The target was a toxin from Acetobacteraceae, possibly a single domain of the full protein. The site lay mostly on helices, with one strand residue alongside, and mixed hydrophobic side chains with polar and largely acidic ones.

Target sequence: MKQLVFSPAAKNDLLNIWDYGADNFGEDAADRYHDEIMDIMERVAAGVYQGRDASHIRAGYLKYNLRREVAFYRESDDRIEVIRILGGAMDHARHL

The binder was a nanobody, numbered here sequentially along its chain rather than by an antibody convention.

Starting sequence: QVQLQESGGGSVQAGGSLRLSCVASGSDFIFDFMDWYRQAPGKQRELVAGISSRGRTLYGDFVKGRFTISRDNAKNTVYLQMDSLKPEDTAVYYCAARDLAYPPSGGLYWGHGTQVTVSS

Co-folded model of the target and the binder:
């Protein structure tokens, strides 16, 4: 199982997603969605889920679609590093 | 290893005030949330107040403006100013800290608790 790590920017993205959920749907809903995101990323790190190639946006990147966001990450032999978690409608190339 | 240490508890007469502090050590990152919970004997633990790294605050309904939470991110410290204390505020008060990104699944860390006793 690979180590799951989050870049500083991805940590900030997680808090932004939580705040949006809390403001619009309540803190319990924000917590549930956060747990869902983390469960998905843990399954990616375990090799249970496979992301798609995102090299056309940034060389060496993979992506995994979440409910409303896309997780962009790099994979090495021993880790999954989440670089950004961006809104699905964003221009991802401009934000990576 | 992350450790949370509360201080400032004690005994006070009804109507009095106490200021609790909690210092987080063993981490070089700022926690997304730092909260105060309390638990009286035979009761469930309940949220007193919480504050995010960006200053978003939340208070339990029973607080009714009597308590104020604040934090100092540079010191990894959260404070609870408790005014107009009532005997029903008697409980062990616990500090909690939460990091949404680490450990995976939004890890939660707890302090040892500090006793607050409010006499009539």
């Amino acid at each position: 199982m690979k180590q799951l790590v989050f870049s500083p920017a991805a940590k900030n993205d997680l808090l932004n997603i939580w705040d949006y959920g809390a403001d619009n749907f309540g803190e319990d809903a924000a917590d549930r969605y956060h747990d869902e995101i983390m469960d998905i990323m843990e399954r990616v790190a375990a090799g249970v889920y496979q992301g798609r190639d995102a090299s056309h946006i940034r060389a060496g990147y993979l992506k995994y679609n979440l409910r409303r966001e896309v997780a962009f990450y790099r994979e090495s032999d021993d880790r999954i590093e989440v670089i950004r978690i961006l809104g699905g409608a964003m221009d991802h190339a401009r934000h990576l | 290893q992350v450790q949370l240490q509360e201080s400032g508890g004690g005994s006070v007469q009804a109507g009095g005030s106490l200021r609790l502090s909690c210092v987080a050590s063993g981490s070089d990152f700022i926690f997304d949330f730092m909260d105060w919970y309390r638990q009286a004997p035979g009761k469930q633990r309940e949220l007193v107040a919480g504050i995010s790294s960006r200053g978003r605050t939340l208070y339990g309904d029973f607080v009714k403006g009597r308590f104020t939470i604040s934090r100092d991110n540079a010191k990894n410290t959260v404070y609870l100013q408790m005014d107009s204390l009532k005997p029903e505020d008697t409980a062990v008060y616990y500090c909690a800290a939460r990091d949404l990104a680490y450990p995976p699944s939004g890890g939660l860390y707890w302090g040892h608790g500090t006793q607050v006793t409010v006499s009539s």

All structures and outcomes were computed, so statements about binding describe the predicted quality of the interface, with no experiment behind them. Each candidate was compared with the template, the best design up to that point.

The first candidate swapped F to L at position 33 and R to Q at position 54. With both present, the predicted hold on the target loosened greatly. In CDR1, F33 had rested on target W18. In CDR2, R54 had hydrogen-bonded to target N12 and N16, lain against L15 and formed a salt bridge with D19. No reliable pose emerged, and the two swaps could not be separated.

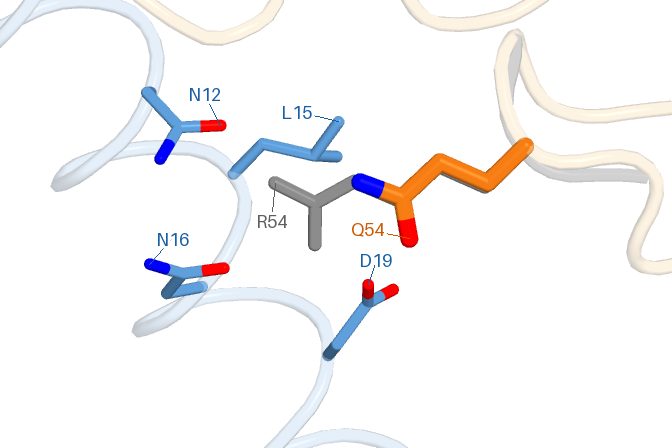
R to Q at position 54, overlaid on the template pose, with the old side chain gray, the new one orange and target N12, L15, N16 and D19 blue. Each close-up shows one of several predicted models, with close polar atoms joined by dashes; the text counts only contacts that most of the models share.

In CDR3, L to N at position 100 came with P to Y at position 104, and the candidate was predicted to bind far more weakly than the template. L100 had nestled against target L15, W18 and H34, while P104 had touched E42. A polar amide plausibly suited the leucine's hydrophobic patch poorly, but the pose was uncertain and either swap could have been responsible.

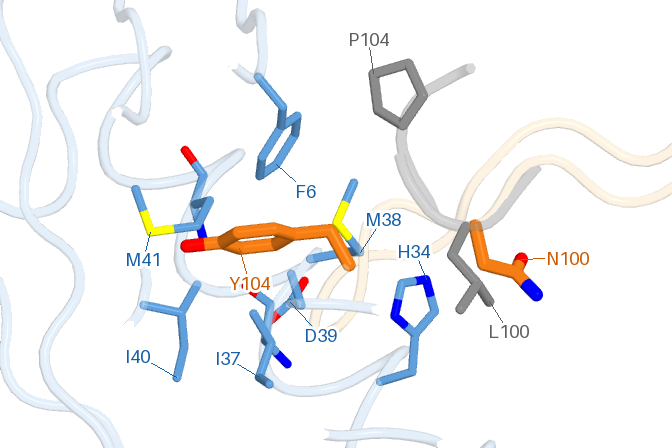
L to N at position 100 and P to Y at position 104, overlaid on the template pose near target F6, H34 and M38.

According to the prediction, S to V at position 105 made the binder much worse at holding the target. The serine had hydrogen-bonded to target E42. Valine has no hydroxyl to offer, which may explain why the model found no dependable placement.

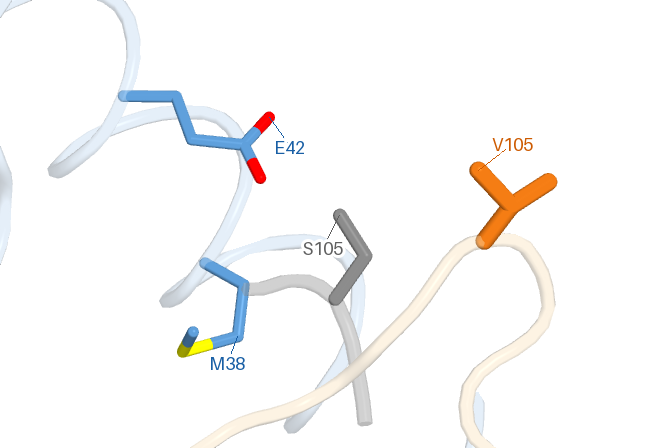
S to V at position 105, overlaid on the template pose near target M38 and E42.

When R to H at position 54 accompanied S to M at position 105, the modelled grip slackened sharply. Histidine is shorter than arginine and usually neutral, and methionine lacks a hydroxyl. Links to target D19 and E42 were thus both at risk, and the pose was unresolved.

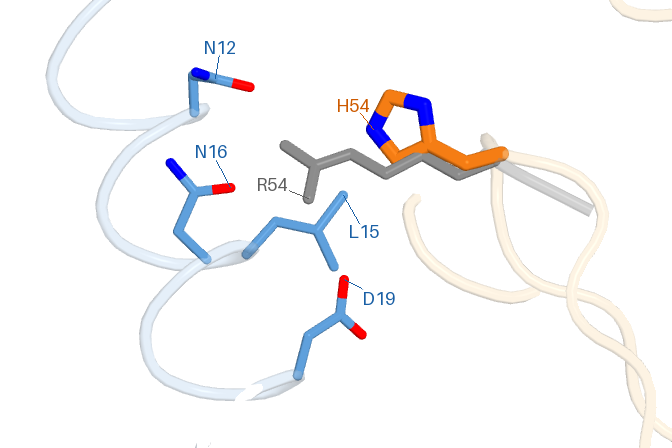
R to H at position 54, overlaid on the template pose near target L15 and D19.

Set against the template, A to M at position 101 gave far weaker predicted binding. The alanine had fitted against target F6 and K11. Methionine yielded no trustworthy pose, perhaps because that space accommodated only a small side chain.

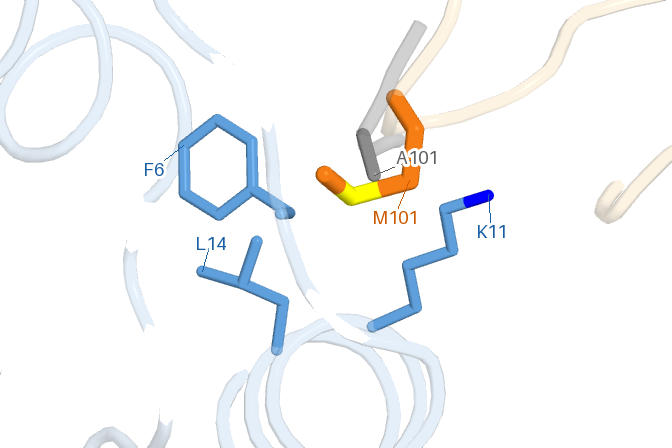
A to M at position 101, with target F6, K11 and L14.

By the computation, R to N at position 54 left the binder much less able to hold the target, and its placement was unclear. Asparagine can form hydrogen bonds, but it probably lacked the reach to serve target N12, N16 and D19 as arginine had.

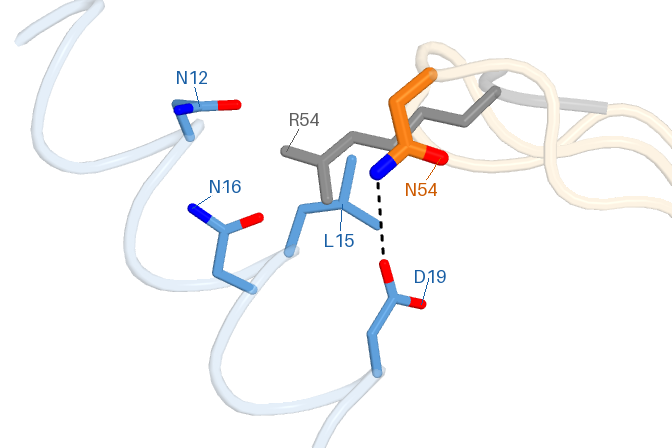
R to N at position 54, with target N12, N16 and D19.

With R to L at position 54 and G to H at position 106, the predicted hold loosened, though less severely. L54 kept the contact with target L15 but gave up arginine's polar bonds, and neither residue at 106 engaged the target steadily. Binder D99 gained a salt bridge to target K11 and L100 reached L14, while P104 left E42. Keeping hydrophobic contact with L15 may have limited the loss.

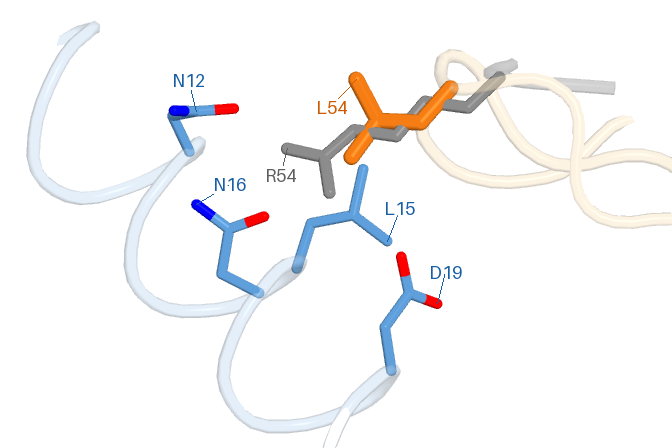
R to L at position 54, with target N12, L15 and D19.

The candidate carrying P to R at position 104 was predicted to bind more tightly, and it became the template. Proline had lain against target E42, whereas arginine only grazed it, so direct contacts did not explain the gain. A positive charge near an acidic surface, or a freer loop, could have contributed.

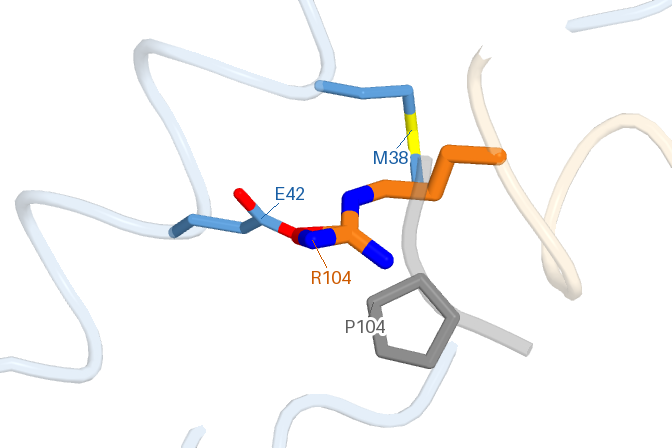
P to R at position 104 near target M38 and E42, with the old binder overlaid on the new pose.

In the model, R to Q at position 54, now tried alone, made the binder far worse at holding the target. No convincing pose remained. Glutamine could not form arginine's salt bridge with target D19, and this template apparently had too little else to compensate.

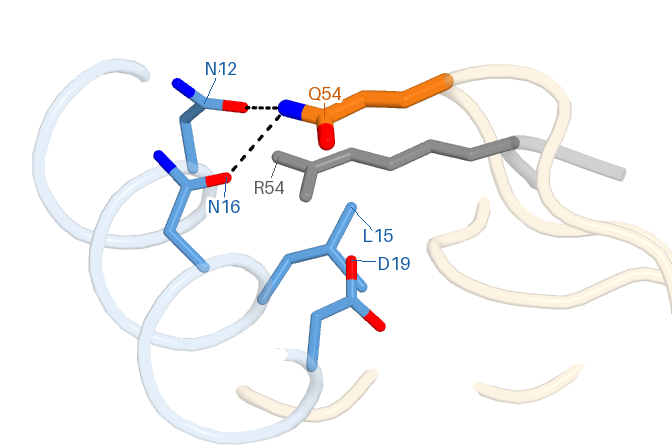
R to Q at position 54, with target N12, N16 and D19.

Once F to I at position 33 and Y to L at position 102 were introduced, the expected hold loosened greatly. I33 still met target W18 and also touched L15. L102 brushed target H34 and M38, where tyrosine had made no lasting contact, and binder R56 lost its packing against W18. These modest shifts did not readily account for so large a fall.

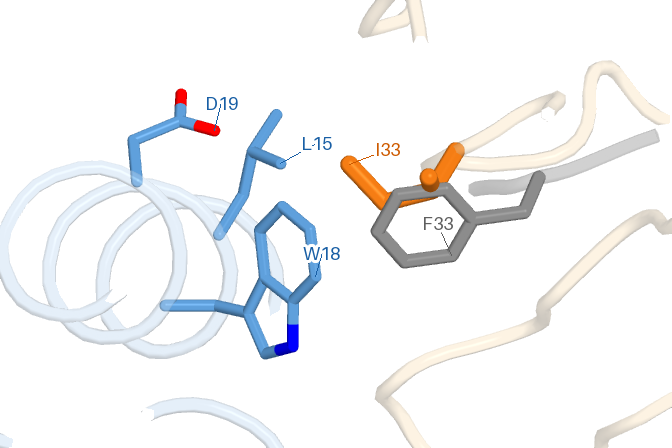
F to I at position 33, with target L15, W18 and D19.

Pairing R to N at position 54 with Y to L at position 102 gave much weaker predicted binding than the template. N54 merely skimmed target L15 and D19, without arginine's polar bonds, and L102 again made only glancing contact. Binder F33, D99 and R104 gained contacts with target L15, K11 and D31 respectively, while R56 left W18. The gains seemingly could not offset the losses.

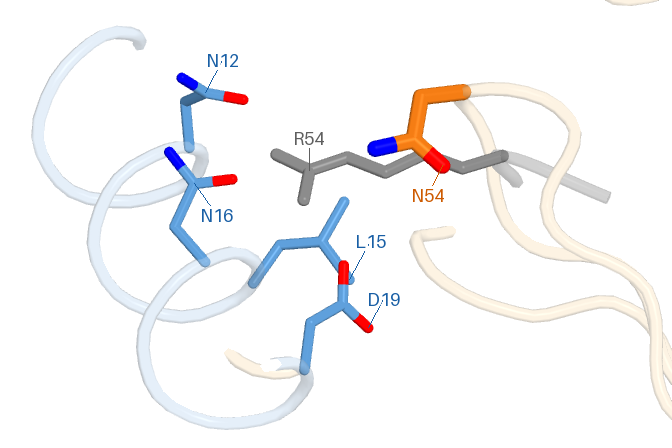
R to N at position 54, with target N12, L15 and D19.

The prediction had F to G at position 29, together with R to D at position 104, making the binder much poorer at holding the target. The pose was indeterminate. F29 had no regular target contact but may have supported CDR1, while aspartate brought a negative charge near target E42. Either could have mattered.

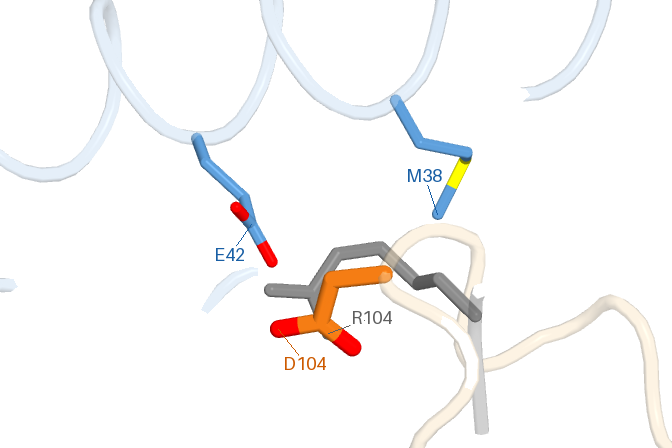
R to D at position 104, overlaid on the template pose near target M38 and E42.

Given R to S at position 98 and Y to W at position 102, the computed grip weakened drastically, leaving no credible pose. Serine could not replace the salt bridge from R98 to target D31, and tryptophan added bulk where tyrosine had made no consistent contact. Their separate effects were unknown.

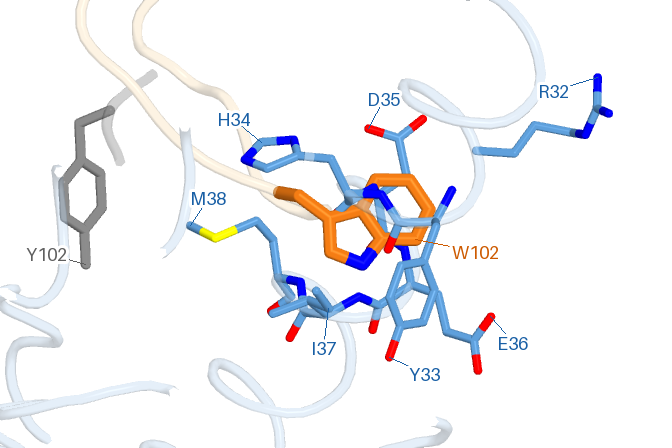
Y to W at position 102, overlaid on the template pose near target H34, D35 and M38.

Relative to the template, Y to L at position 102 with G to R at position 106 was predicted to bind more tightly, and both swaps were carried forward. Where glycine had offered no stable contact, R106 formed a salt bridge with target E42, while L102 lightly touched H34 and M38. Binder R104 gained packing and a salt bridge with target D31, and R54 a hydrogen bond to the backbone of N12, although R56 lost contacts with W18 and D19. Better charge pairing was a plausible cause, but neither swap was tested alone.

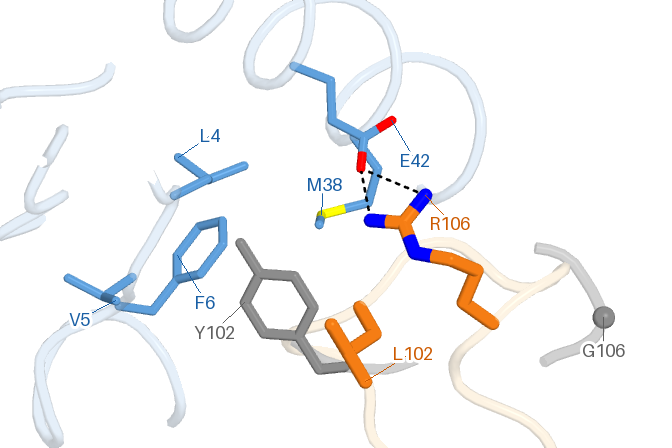
Y to L at position 102 and G to R at position 106, with target F6, M38 and E42.

According to the model, R to Q at position 54 with L to R at position 58 made the binder better at holding the target, and this candidate became the template. Q54 kept a hydrogen bond to target N12 and contact with L15, but lost the bonds to N16, D19 and the N12 backbone. In CDR2, R58 lay against target E27 as leucine had, and added a salt bridge. Binder D32 paired with target K11, S52 met L15 and R56 met D19, while L100, A101 and R104 lost contacts with W18, K11 and D35 respectively. Since glutamine had fared badly before, the added salt bridges here and in CDR3 may have made R54 dispensable.

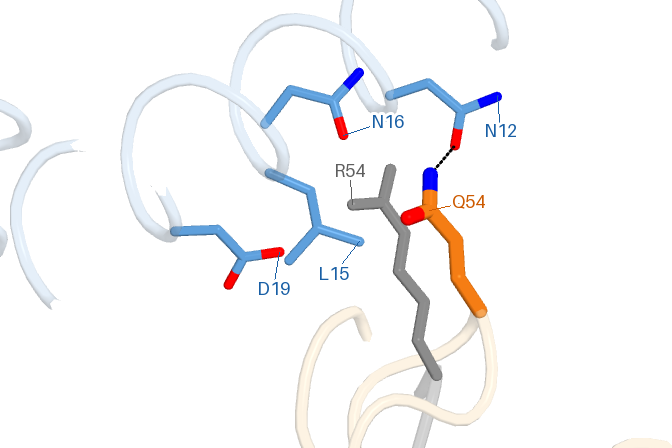
R to Q at position 54, with target N12, L15, N16 and D19.

With L to A at position 100, the predicted hold loosened markedly. Alanine kept the backbone hydrogen bond to target H34 but lost leucine's packing against L14, L15 and H34. Binder D32 picked up contact with target L15, while S52 lost it and R98 lost a hydrogen bond to H34. This single swap suggested that the leucine's hydrophobic bulk mattered.

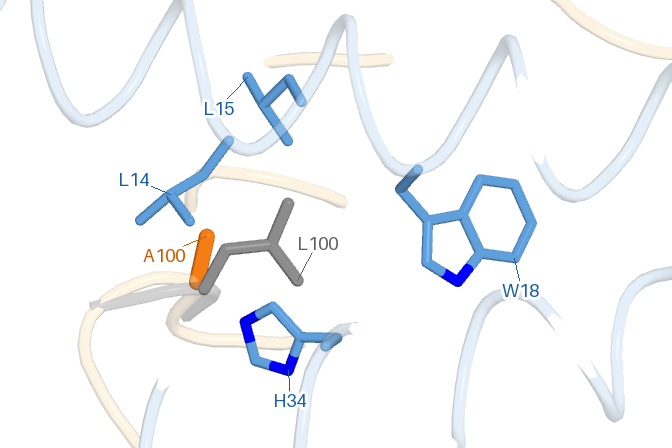
L to A at position 100, with target L14, L15 and H34.

Compared with the template, I to Q at position 30 plus L to D at position 100 bound far more weakly in the prediction, with no reliable pose. In CDR1, I30 had only grazed target K11. Placing a carboxylate against target L14 and L15 was the likelier cause, though it was not isolated.

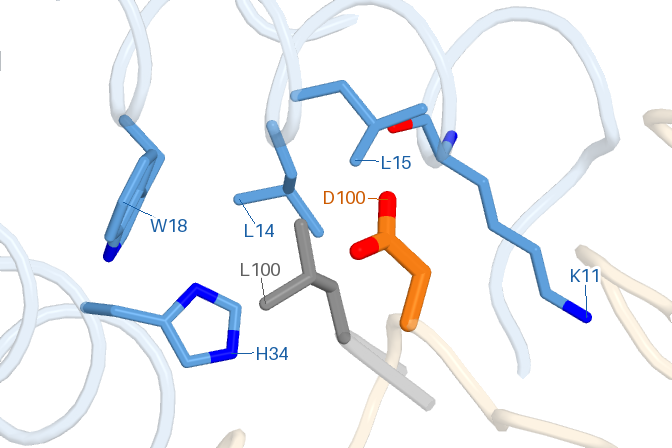
L to D at position 100, with target L14, L15 and H34.

The best design overall therefore carried Q54, R58, L102, R104 and R106. Its interface was modelled with confidence, and it was predicted to bind far better than the starting nanobody.

Final sequence: QVQLQESGGGSVQAGGSLRLSCVASGSDFIFDFMDWYRQAPGKQRELVAGISSQGRTRYGDFVKGRFTISRDNAKNTVYLQMDSLKPEDTAVYYCAARDLALPRSRGLYWGHGTQVTVSS

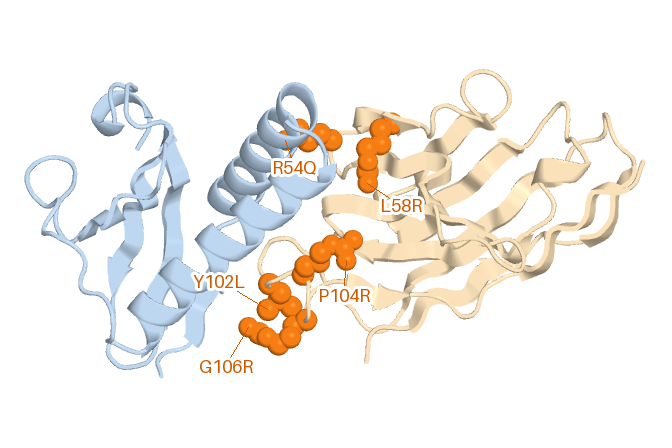
The final complex, with the target pale blue, the binder pale orange and side chains differing from the start as orange spheres.

The predictions favored a hydrophobic center surrounded by complementary charges. At the center, binder L100 covered target L14, L15 and H34, F33 met L15 and W18, and the small A101 sat against F6. Around them, arginines paired with the target's acids: R56 with D19 and D23, R58 with E27, R98 and R104 with D31, and R106 with E42. Binder D32 and D99 answered target K11. Position 54 favored arginine in the earlier templates and accepted glutamine only alongside additional arginines elsewhere. The predictions argued against shrinking position 100, enlarging 101 or removing the hydroxyl at 105, and, less directly, against a polar residue at 100, an acid at 104 or losing the arginine at 98.